The target was an ABM domain-containing protein from unclassified Actinomycetota, possibly a single domain of it, with the sequence: MPYVLIQHNVAKYAAFEPVFTGDEERRRRLGSKGGKLFRNVADPNNLFALFEWDTVENARKFAESYELREAVQWASDSMPPRATVVDVIMDTDA

The starting binder was a nanobody (VHH) with the sequence: QVQLVESGGGLVQPGGSLRLSCAASGFIDGIIQMAWFRQAPGKEREGVSWLNSKTGSTTYVDSVKDRFTISRHNANNTVYLQMNMLKPEDTAIYYCAAPALVPEDGIGILRTYWGQGTQVTVSS

The site was mostly helical, spanning target residues from A14 to R29 and from E67 to A75, with K12 among the adjoining loop residues. It mixed nonpolar side chains (A15, P18, V19, W74) with charged ones (D23, E25, R26, R29, E67, E70). Numbering ran sequentially along each chain and followed no antibody scheme. All structures and binding outcomes described here were computed, and none was measured experimentally.

## Variant 1: position 108

Changing G to R at position 108, in CDR3, was computed to be favorable relative to the starting design. Glycine had only grazed target R26, whereas arginine lay against target E25 and hydrogen-bonded to it through the binder backbone. A positive side chain plausibly suited this acidic neighbor. Binder R111 also gained a salt bridge to target E67, and the variant became the current lead.

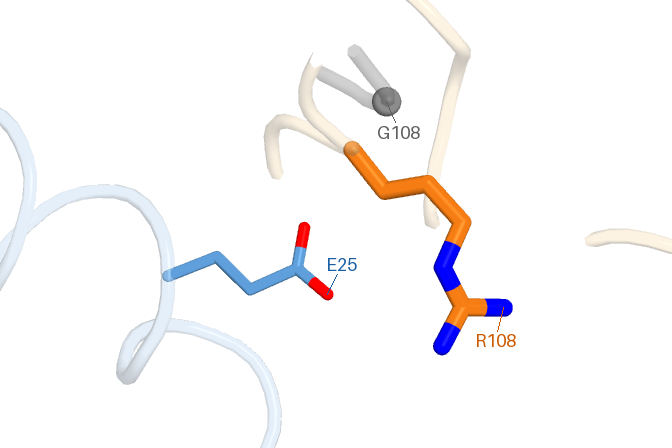
G to R at position 108 near target E25, with the old binder laid onto the new pose (old side chain gray, new orange, target residues blue). These views use one predicted model apiece and draw its polar contacts as dashes; some don't hold up in repeat predictions, and the text doesn't count them.

## Variant 2: position 57

With S to L at position 57, the binder was predicted to bind about as well as the current lead, which was retained. This CDR2 serine had no stable contact and leucine merely brushed target A14, suggesting a peripheral position.

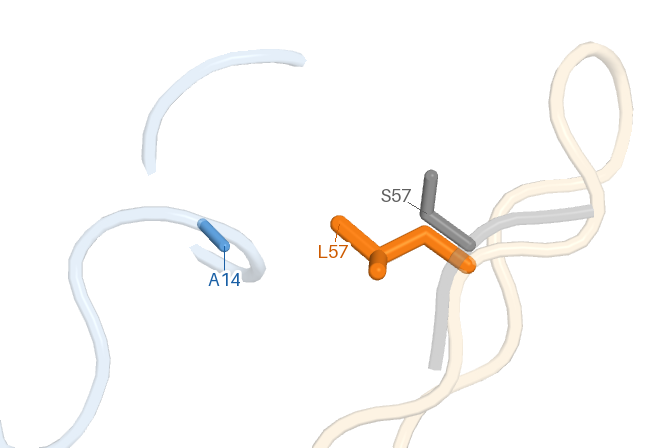
S to L at position 57, beside target A14.

## Variant 3: positions 59 and 111

Combining T to R at position 59 with R to Y at position 111 made binding far less likely, by the model. No reliable complex emerged. Binder T59 had rested against target K12, which arginine might repel, while tyrosine could not preserve the salt bridge to target E67. Either edit could have been responsible.

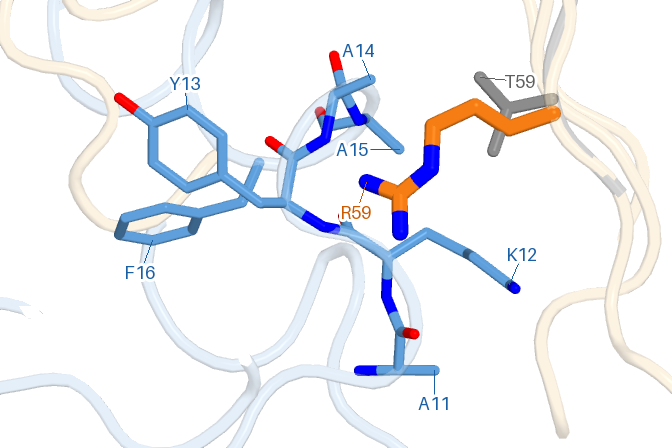
T to R at position 59, laid onto the earlier pose near target K12 and A15.

## Variant 4: positions 28 and 112

The variant carrying I to T at position 28 and T to I at position 112 was predicted to bind better. Position 28 made no lasting contact in either form. Binder T112 had touched target W74, and isoleucine reached target E70 as well. Extra nonpolar surface beside the tryptophan ring was a plausible cause, although the edits were not separated. Both entered the current lead.

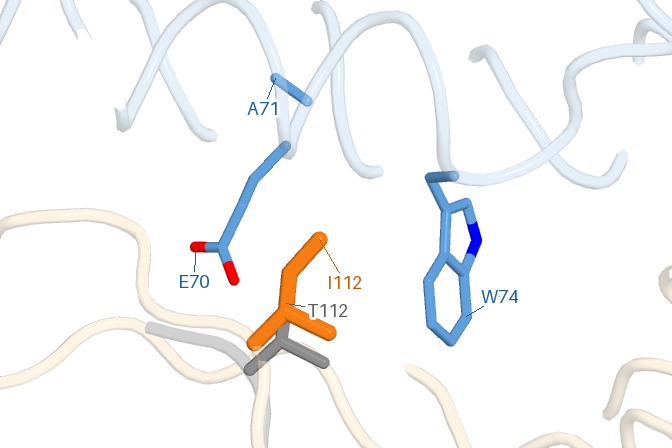
T to I at position 112, with target E70, A71 and W74.

## Variant 5: positions 50, 105 and 110

Together, W to M at position 50, D to Y at position 105 and L to H at position 110 were computed to be strongly unfavorable. The binder could not be placed with confidence. In the current lead, W50 covered target A15, W74 and A75, the D105 backbone hydrogen-bonded to target R29, and L110 lay against target V19 and D23. Any of these contacts might have suffered.

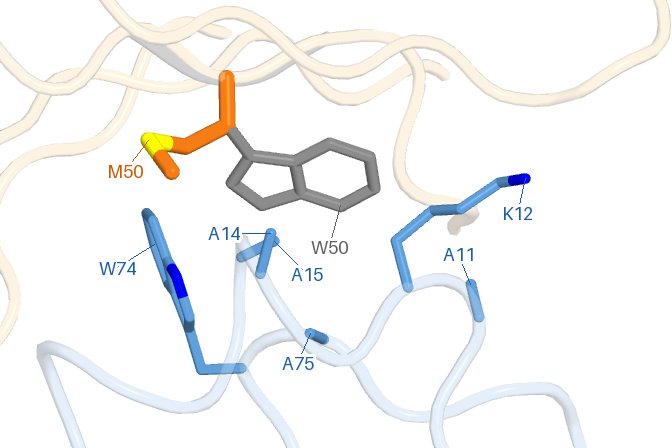
W to M at position 50, laid onto the earlier pose near target A15, W74 and A75.

## Variant 6: positions 105, 110 and 111

With D to G at position 105, L to K at position 110 and R to Q at position 111, the nanobody was predicted to bind far worse. Its placement was uncertain. Glycine may have loosened CDR3, lysine would have brought charge beside nonpolar target V19, and glutamine lacked the charge to pair with target E67.

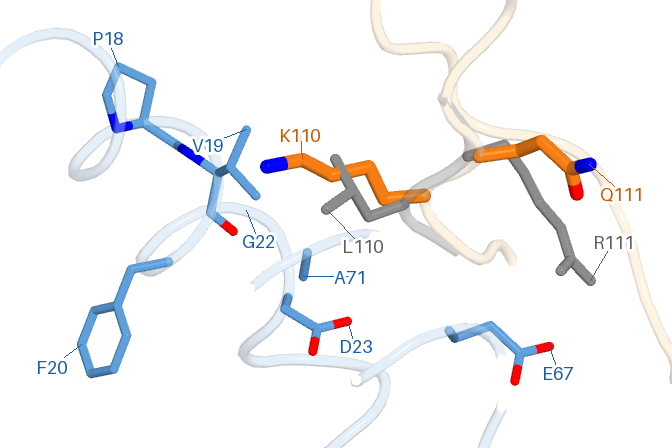
L to K at position 110 and R to Q at position 111, laid onto the earlier pose near target V19, D23 and E67.

## Variant 7: position 108

Reverting R to G at position 108 left the binder less likely to bind, by the model. Arginine's packing, backbone hydrogen bond and salt bridge with target E25 gave way to a glancing contact. Binder L110 also lost target V19, and binder R111 lost target E67. New links from binder E104 to target R29 and binder W114 to target E70 apparently did not compensate.

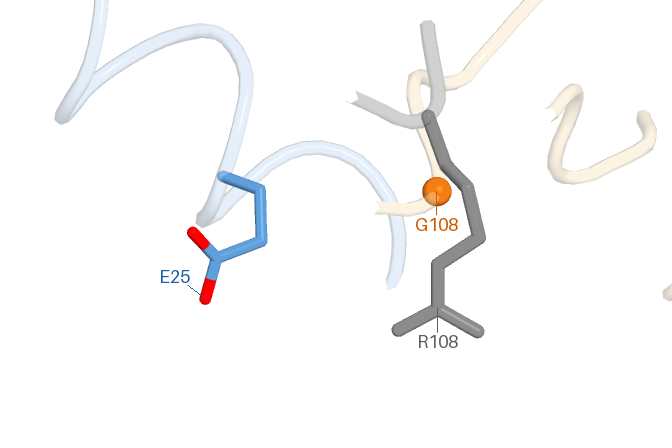
R to G at position 108, beside target E25.

## Variant 8: positions 101, 107 and 110

The edits L to I at position 101, I to V at position 107 and L to H at position 110 were computed to be highly unfavorable. Position 101 lost target G22, valine kept target R29, and histidine met target V19 and G22 rather than V19 and D23. Binder Q33 lost its hydrogen bond to target W74, and binder W50 left target A75. Polar histidine may have replaced leucine poorly, but its effect was not isolated.

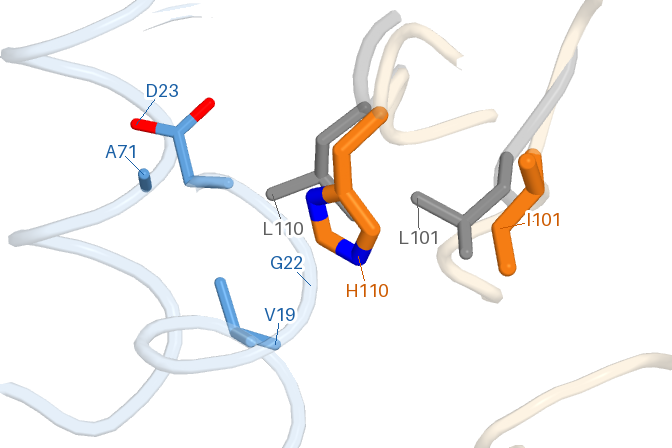
L to H at position 110 and L to I at position 101, near target V19, G22 and D23.

## Variant 9: positions 50 and 59

Pairing W to K at position 50 with T to Q at position 59 gave a variant predicted to bind much worse, with no dependable bound arrangement. Lysine removed the broad ring that had covered target A15, W74 and A75. It may also have repelled target K12, which binder T59 had contacted.

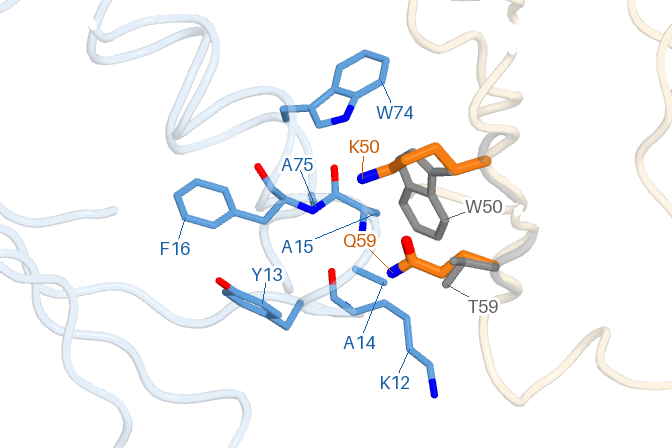
W to K at position 50 and T to Q at position 59, laid onto the earlier pose near target K12, A15 and W74.

## Variant 10: positions 33 and 105

Changing Q to L at position 33 and D to E at position 105 was computed to be unfavorable. Leucine packed against target A15, P18 and W74 but could not make glutamine's hydrogen bonds to the A15 backbone and W74. That loss may have outweighed the glutamate's new salt bridge to target R29. Binder W50 also traded target A75 for K12.

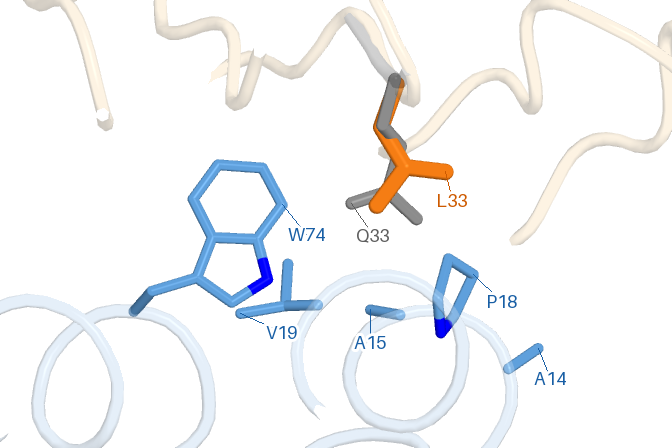
Q to L at position 33, with target A15, P18 and W74.

## Variant 11: positions 35, 50 and 110

A variant with A to M at position 35, W to F at position 50 and L to H at position 110 was far less likely to bind, by the model. No trustworthy pose resulted. Binder A35 had sat against target W74, where methionine might have lacked room. Phenylalanine offered a smaller ring, and histidine again replaced the leucine beside target V19.

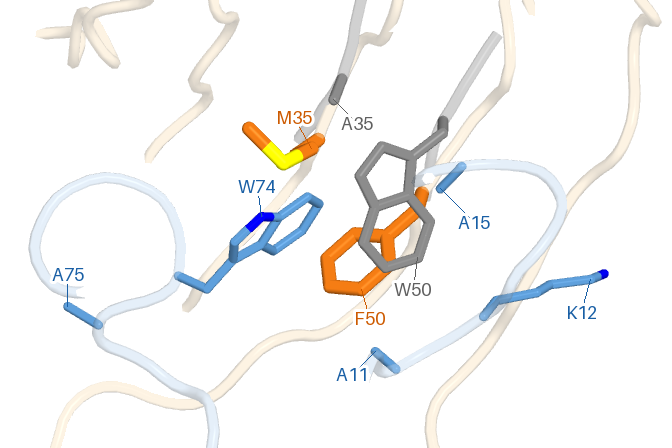
W to F at position 50 and A to M at position 35, near target A15, W74 and A75.

## Variant 12: positions 50, 98 and 101

With W to Y at position 50, A to I at position 98 and L to I at position 101, the binder was predicted to bind worse. Tyrosine kept target A15, W74 and A75, and binder I101 kept target G22. Position 98 lost a faint contact with target W74, and binder R108 stopped packing against target E25. These modest shifts singled out no cause.

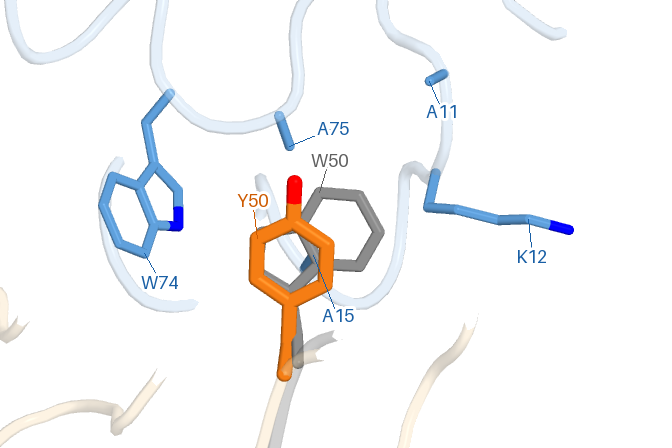
W to Y at position 50, with target A15, W74 and A75.

## Variant 13: position 97

The single edit A to V at position 97 was computed to be strongly unfavorable. Both residues touched target W74, but binder W50 lost target A75. The branched valine may have crowded the tryptophan, though the contacts alone did not explain so large an effect.

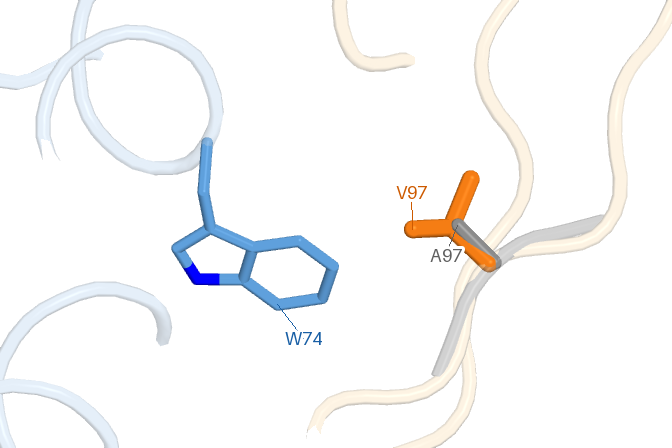
A to V at position 97, against target W74.

## Variant 14: position 110

Changing L to Y at position 110 made binding much less likely, by the model. Leucine had fitted against target V19 and D23, whereas tyrosine yielded no convincing complex. This spot probably accommodated a larger, more polar ring poorly.

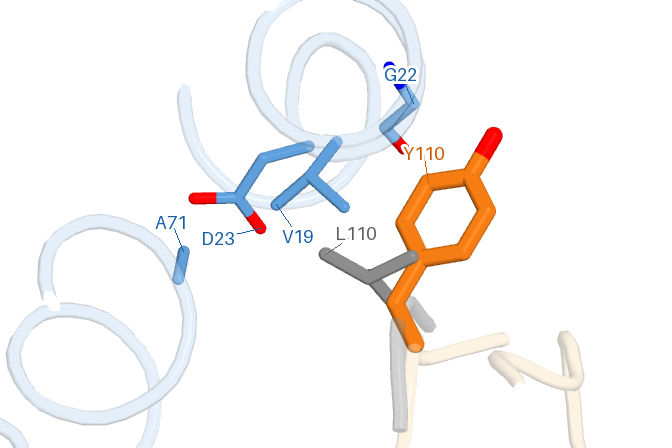
L to Y at position 110, laid onto the earlier pose near target V19, G22 and D23.

## Variant 15: positions 30, 99 and 109

The variant combining G to Y at position 30, P to L at position 99 and I to V at position 109 was predicted to bind better. Position 30 still had no stable contact, position 99 kept target W74 but lost V19, and position 109 released target R26. Binder W50 gained a hydrogen bond to the target W74 backbone, while binder I107 and L110 reached target R26 and G22, respectively. Binder I32, Q33 and W50 lost packing with target P18, A15 and A75, respectively. Removing proline may have let CDR3 resettle, but no edit could be credited alone. All three entered the current lead.

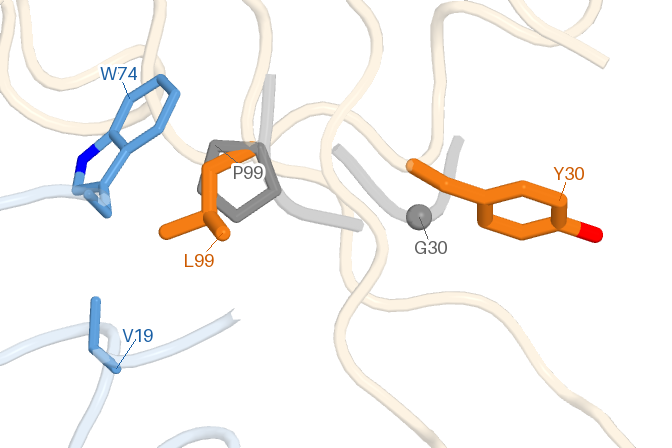
P to L at position 99 and G to Y at position 30, with target V19 and W74.

## Variant 16: positions 97 and 101

Together, A to V at position 97 and L to V at position 101 were computed to be very unfavorable. Binder V97 still met target W74, while the shorter V101 scarcely reached target G22. Binder L99 gained target V19, and binder Q33 lost target P18. Given variant 13, valine at position 97 was the likelier cause.

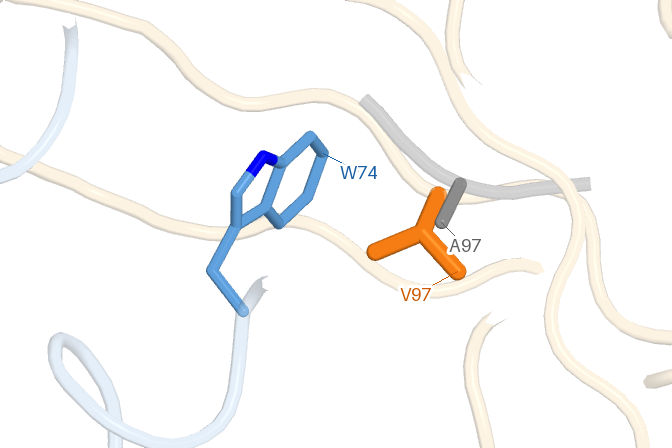
A to V at position 97, beside target W74.

## The final design and the target's preferences

Variant 15 was the best design, predicted to bind far better than the start and with a confidently modelled interface. It carried the new residues T28, Y30, L99, R108, V109 and I112 in the sequence: QVQLVESGGGLVQPGGSLRLSCAASGFTDYIIQMAWFRQAPGKEREGVSWLNSKTGSTTYVDSVKDRFTISRHNANNTVYLQMNMLKPEDTAIYYCAALALVPEDGIRVLRIYWGQGTQVTVSS

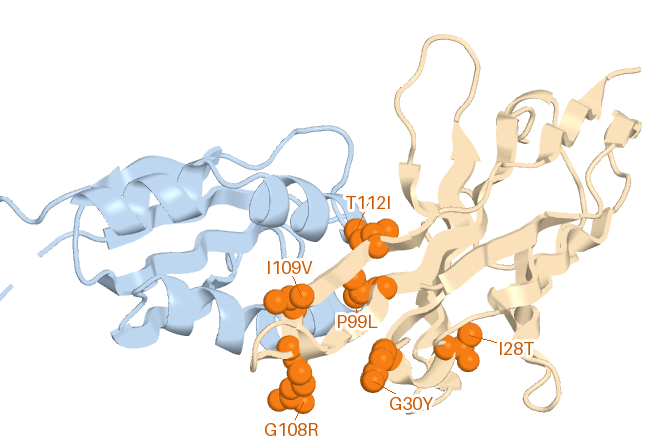
The final complex, with the target pale blue, the binder pale orange and side chains differing from the start as orange spheres.

The predictions favored a binder that surrounded target W74 with small alanines at 35 and 97, aromatic F37 and W50, and aliphatic L99 and I112. They also favored leucine at 110 against target V19, G22 and D23, arginine at 108 beside target E25, and probably glutamine at 33 for its hydrogen bond to the target A15 backbone. Binder L101, D105 and I107 extended the interface from target G22 to R29, while binder T59 and D62 held target K12.

Single edits argued most clearly against valine at 97, tyrosine at 110 and glycine at 108. Combined edits suggested, less certainly, avoiding histidine or lysine at 110, leucine at 33 and smaller substitutes for the tryptophan at 50.